# Side-chain edits to a minibinder against a pentapeptide repeat protein

The target is a pentapeptide repeat-containing protein from Alphaproteobacteria.

Target sequence: MADAPAPITRPLNVANDLSVSDIRDVDFSLFDLFAAEMMLGRSLVQGKTITGCRIQGPAVMLASTGVTFSGVNFGDNGGDIRNLILRSEGTKAIGTIPFRDCAFVNCEFYGVGFTGDAAFLEQVRALQTTSLPES

Starting design: MKKKEVEVTIRLKSPDGKEFVFELSAELDEGSINFFSFPMQVVQLARPLKRLLENGNPDKAVQLMESYKQYIKEQSEEYN

All structures and binding outcomes described here are computed predictions rather than measurements.

## The first helix and the target's Phe31

Round 1 makes the edit Q41N, which is predicted to be deleterious. In the binder's first helix, Gln41 lies against the target's Phe31 and Gly95 and hydrogen-bonds to the Gly95 backbone. Asparagine keeps the amide but is one carbon shorter, and the variant has no reliable docked position. Reach probably matters here.

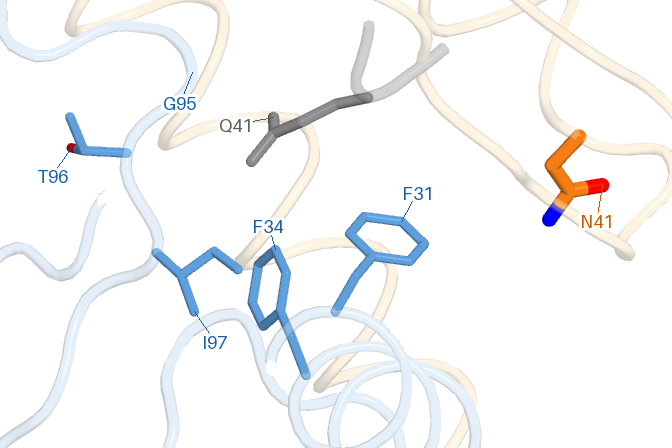
Q41N overlaid on the parent's pose, with the old side chain gray, the new one orange, and target residues including Phe31 and Gly95 blue. These views use one predicted model apiece and draw its polar contacts as dashes; the description keeps to bonds found in a majority of the models.

In round 2, L28I + Q41L + L45I comes out behind in the prediction, again without a dependable pose. Binder Leu28, on the second strand, rests on target Ile94, and binder Leu45 on target Phe31. Leucine at 41 cannot make the glutamine's hydrogen bond, although either isoleucine could also contribute to the loss.

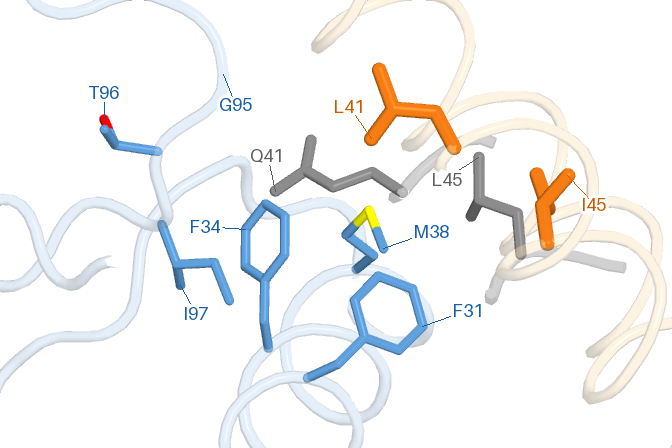
Q41L and L45I with target Phe31, Met38 and Gly95.

Round 3, Q44K + S76N, is predicted to bind more weakly and yields no clear placement. Binder Gln44 touches target Phe31, while Ser76, in the binder's second helix, hydrogen-bonds through its backbone to target Lys92. The lysine adds positive charge close to the binder's own Arg47, which may be unfavorable, but its effect is not isolated.

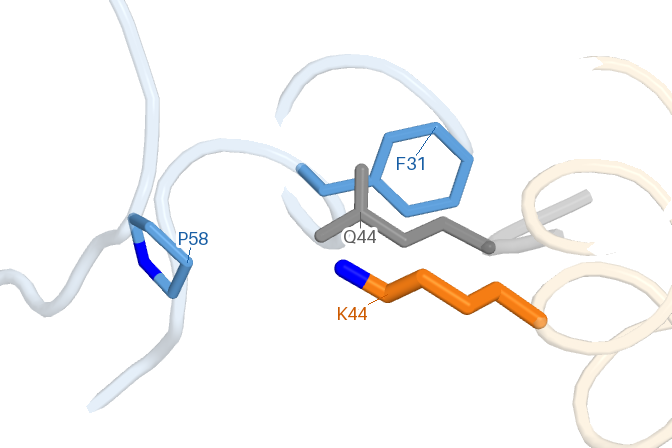
Q44K with target Phe31 and Pro58.

I33L + F38Y + Q44E, in round 4, is predicted to be beneficial and becomes the parent sequence, on which further edits are made. The binder's Leu33 and Tyr38 keep their predecessors' contacts with target Leu86 and Ile94, respectively, and its Glu44 touches target Pro58 as well as Phe31. Binder Met40 also reaches target Ala59. At target Met39, binder Lys60 gains packing and Gln63 a backbone hydrogen bond, while Leu52 draws away. No single edit can be credited.

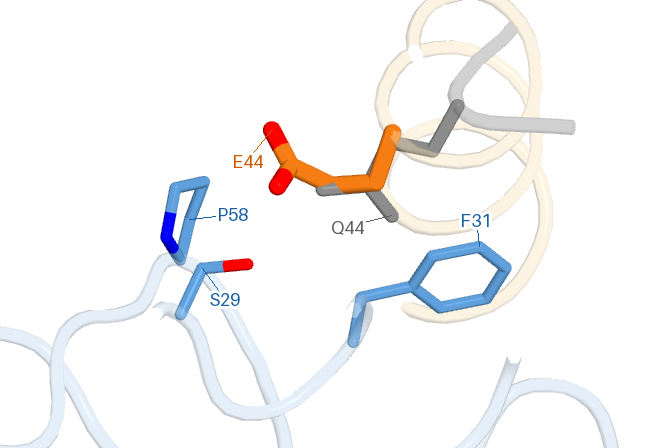
Q44E with target Ser29, Phe31 and Pro58.

## Around the target's Asp32, Thr91 and Thr96

Round 5 introduces D29S + Q41E + Y71M and falls far behind in the prediction, with no trustworthy complex. Binder Asp29 touches target Thr91, and binder Gln41 lies on target Phe31 and Gly95. Tyr71, in the binder's second helix, packs against target Phe34 and hydrogen-bonds to the Thr96 backbone. Methionine has neither ring nor hydroxyl, and glutamate at 41 cannot donate a hydrogen bond; either change could be costly.

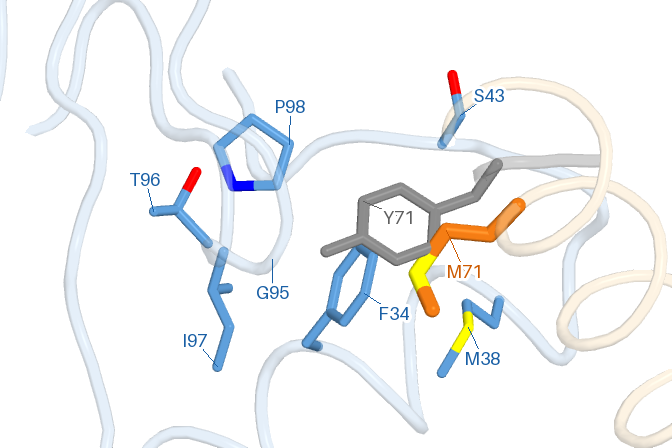
Y71M with target Phe34, Thr96 and Pro98.

For E44Y + R47Y + I72A, in round 6, the predicted effect is strongly deleterious, and docking becomes uncertain. Binder Arg47 forms a salt bridge with target Asp32 and a hydrogen bond with Ser29, and tyrosine cannot replace that charge pairing. The variant also puts a large ring where binder Glu44 meets target Phe31 and Pro58, and trims binder Ile72, which only grazes target Ile94 and Gly95.

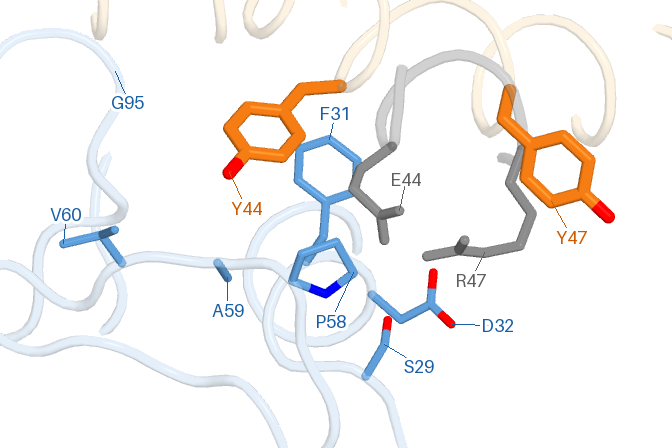
E44Y and R47Y with target Ser29, Phe31, Asp32 and Pro58.

Round 7, L45I + K60R, is predicted to bind much more weakly and has no reliable pose. Binder Leu45 rests on target Phe31, and binder Lys60 on target Met39. Both edits look conservative, but isoleucine branches nearer the backbone and arginine ends in a broader group. Shape may therefore matter at one or both sites.

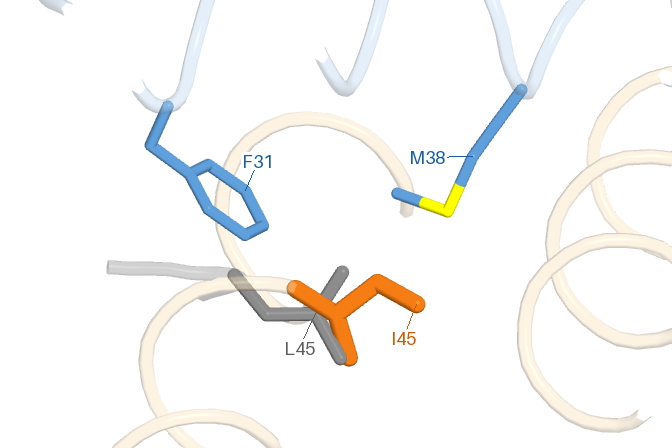
L45I with target Phe31 and Met38.

The S32T edit of round 8 is predicted to be neutral and is not retained. Ser32, in a binder loop, brushes target Thr91, whereas the threonine brushes Glu89; binder Asn34 also loses contact with target Ala93. So peripheral a position seems able to accommodate an extra methyl group.

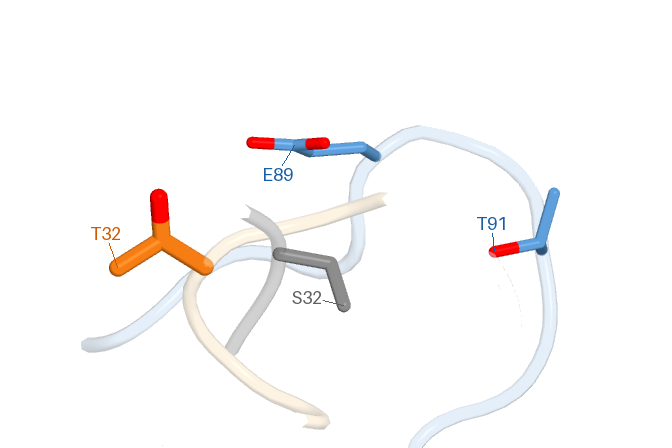
S32T with target Glu89 and Thr91.

In round 9, L45A comes out far behind in the prediction. Alanine removes most of the side chain that the binder sets against target Phe31 here, and no dependable pose remains. This single edit suggests that Leu45 supplies important hydrophobic packing, whether to the target or also within the binder.

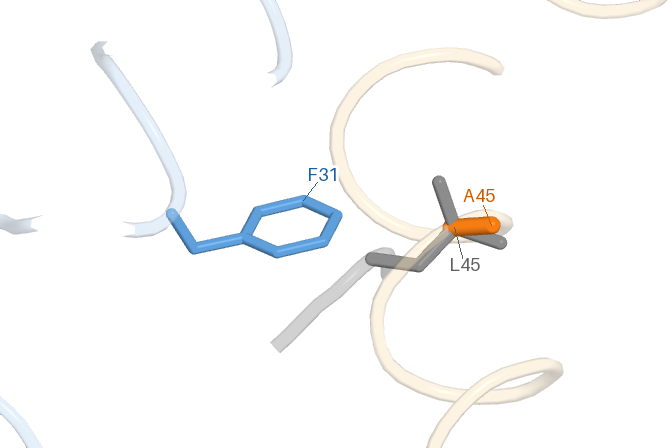
L45A with target Phe31.

Round 10 combines E44F + R47K + Y68W, which is predicted to be strongly deleterious and cannot be placed reliably. Lysine keeps the charge of binder Arg47 but lacks the forked tip that can engage target Asp32 and Ser29 together. Larger rings replace binder Glu44, beside target Phe31 and Pro58, and binder Tyr68, against target Phe31 and Met38. Crowding and weakened polar contacts are both plausible causes.

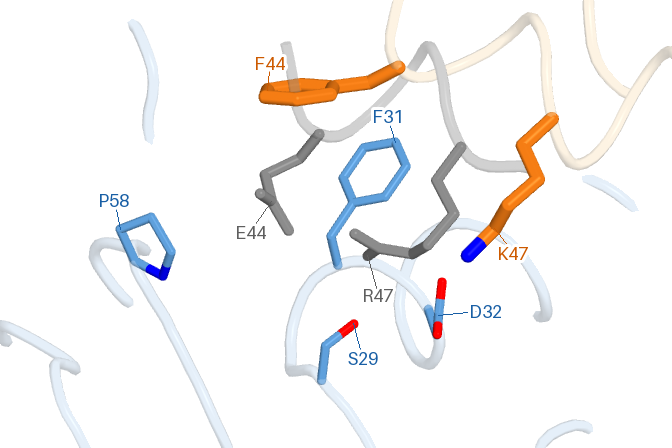
E44F and R47K with target Ser29, Phe31, Asp32 and Pro58.

## The target's Met38, Met39 and Ile94

Much weaker binding is predicted for L28K + L52N + Q63R in round 11, with no settled pose. Binder Leu28 covers target Ile94, while binder Leu52 skims target Met39 and Gln63 hydrogen-bonds to that methionine's backbone. Putting charged or polar groups beside these hydrophobic residues is a likely cost, though the edits cannot be separated.

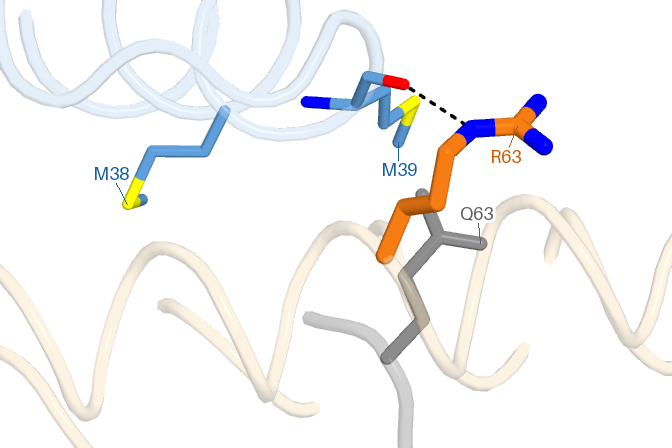
Q63R with target Met38 and Met39.

Round 12, L33F + S67Y, also trails far behind in the prediction and lacks a credible docked structure. Binder Leu33 touches target Leu86, and binder Ser67 sits against target Met38, hydrogen-bonding to its backbone. Tyrosine holds its hydroxyl much farther out than serine does, and either new ring may be too large for its site.

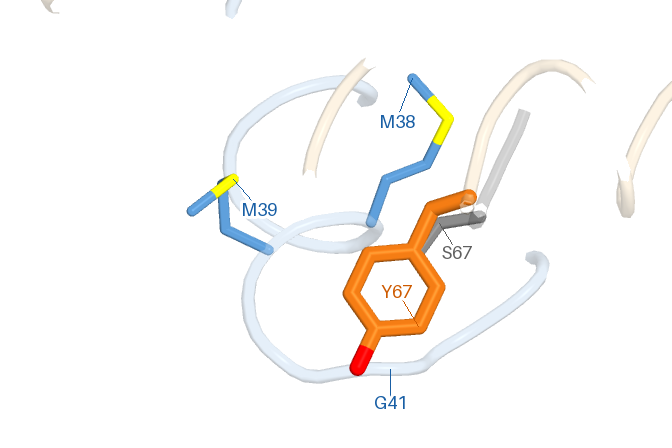
S67Y with target Met38, Met39 and Gly41.

N34S, in round 13, is predicted to bind more tightly and is carried forward. Asn34, in the binder's first helix, packs against target Ala93 and Ile94 and hydrogen-bonds to the Ile94 backbone. Serine keeps both interactions with Ile94 and gives up Ala93. A smaller polar group may fit this loop more easily, but the contacts alone do not explain the gain.

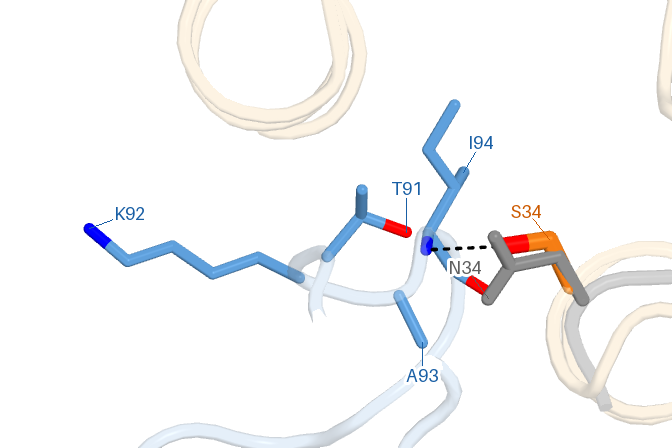
N34S with target Lys92, Ala93 and Ile94.

## From the target's Pro58 to its Gly95 loop

Round 14 makes the edit E44H, and the predicted effect is strongly deleterious. The binder's histidine touches target Phe31 and Pro58, as the glutamate does. Binder Leu52 gains target Met39, and binder Gln63 and Ser67 reach target Gly41. However, the binder's Leu33, Met40 and Pro48 lose the target's Ala93, Ala59 and Phe31, respectively. A ring at 44 may displace the first helix, consistent with the tyrosine and phenylalanine variants, or the lost negative charge may matter.

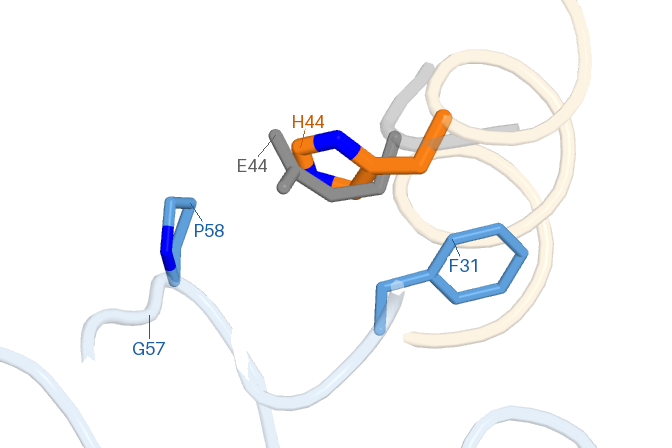
E44H with target Phe31, Gly57 and Pro58.

In round 15, Y68F + Q75N is predicted to bind much more weakly, leaving its position on the target unresolved. Binder Gln75 lies on target Ile94 and hydrogen-bonds to the backbone of Gly95 and Thr96, which a shorter amide may not reach. Binder Tyr68, against target Phe31 and Met38, loses its hydroxyl at the same time, so the cause remains open.

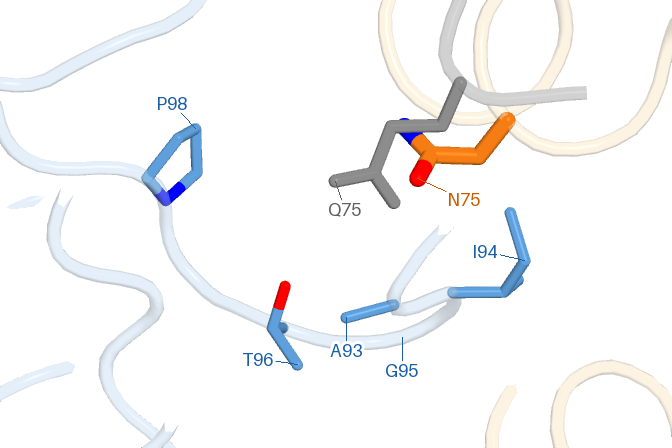
Q75N with target Ile94, Gly95 and Thr96.

Q41Y + Y71N + Y79D, in round 16, comes out far behind in the prediction, with no reliable pose. A bulky ring replaces binder Gln41 at the target's Gly95 backbone. Asparagine is probably too short to bridge target Phe34 and Thr96 as binder Tyr71 does, and aspartate places a charge where binder Tyr79 meets target Ile94. Each could contribute.

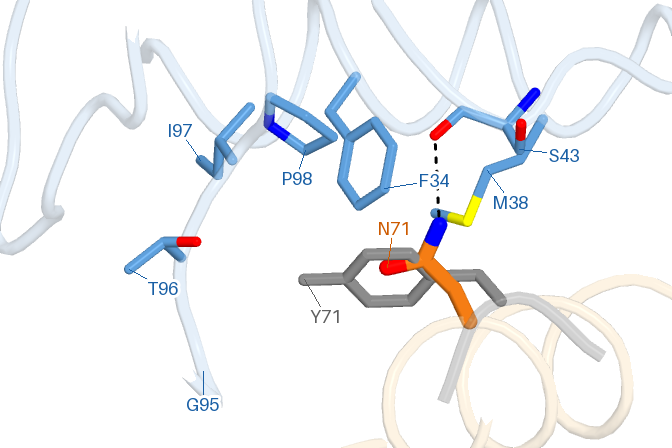
Y71N with target Phe34, Gly95, Thr96 and Pro98.

Round 17, P48V, is predicted to be beneficial and gives a new parent sequence. The binder's valine packs against target Phe31 and Ala35, just as the proline does. It also restores a backbone NH within the first helix, which may let that helix sit differently. Binder Ser37 moves its hydrogen bond from the target's Ile94 backbone to Gly95, binder Gln41 bonds to the target's Thr96 backbone, and binder Leu52 regains target Met39. Binder Leu33 loses target Ala93, and binder Gln63 its hydrogen bond to target Met39.

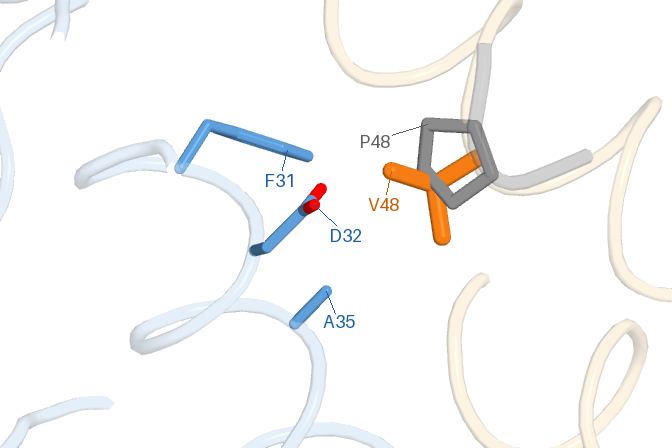
P48V with target Phe31, Asp32 and Ala35.

In round 18, D29K + M40I comes out ahead in the prediction and is kept. Binder position 29 has no persistent target contact before or after the edit. At binder position 40, isoleucine retains the methionine's packing on target Pro58 but not on Ala59, while binder Gln75 gains a hydrogen bond to the target's Ala93 backbone. A less flexible side chain or the charge reversal could help, but the contacts do not settle which.

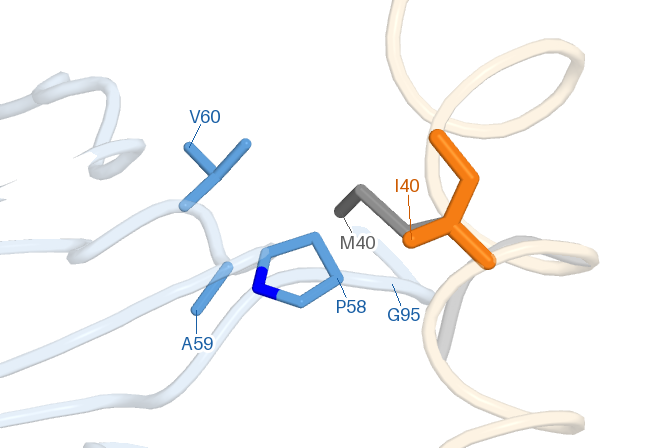
M40I with target Pro58, Ala59 and Val60.

## The resulting interface

The best design carries D29K + I33L + N34S + F38Y + M40I + Q44E + P48V. It comes out far ahead of the starting design in the prediction, with a well-defined modelled interface.

Final design: MKKKEVEVTIRLKSPDGKEFVFELSAELKEGSLSFFSYPIQVVELARVLKRLLENGNPDKAVQLMESYKQYIKEQSEEYN

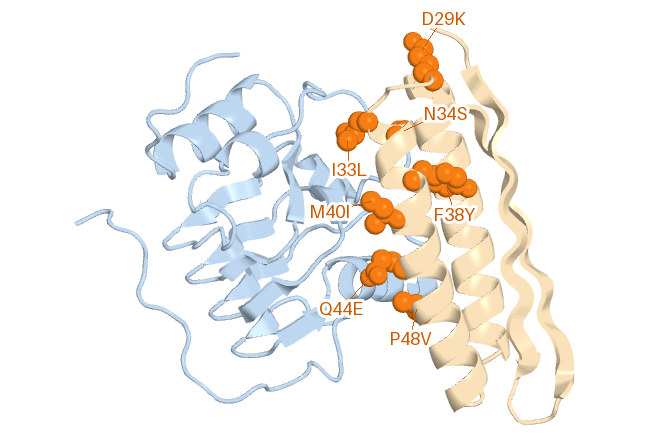
The final complex, with the target pale blue, the binder pale orange, and side chains that differ from the start as orange spheres.

The predictions favor closely fitted hydrophobic cover for the target's Phe31, Ala35, Met38 and Met39. In the binder, this means leucine rather than alanine at 45 and valine rather than proline at 48, with Leu52, Leu64 and Tyr68 alongside. The binder's Leu28, Tyr38 and Ile72 similarly cover target Ile94, and its Leu33 and Ile40 meet target Leu86 and Pro58.

The target's exposed backbone appears to need polar groups of the right length: serine at binder positions 34, 37 and 67, glutamine at 41 and 75, and tyrosine at 71. Binder Arg47 and Arg51 pair with target Asp32, and binder Glu74 hydrogen-bonds to target Ser43. Single edits support the choices at 34, 41, 45 and 48, and glutamate over histidine at 44; the others rest on modelled contacts or combined edits.

The predictions argue against shortening binder Gln41 or Leu45 and against placing a ring at 44. More tentatively, they disfavor replacing Arg47, Tyr71 or Gln75, enlarging Ser67, or introducing charge at 28 or 79, beside the target's Ile94.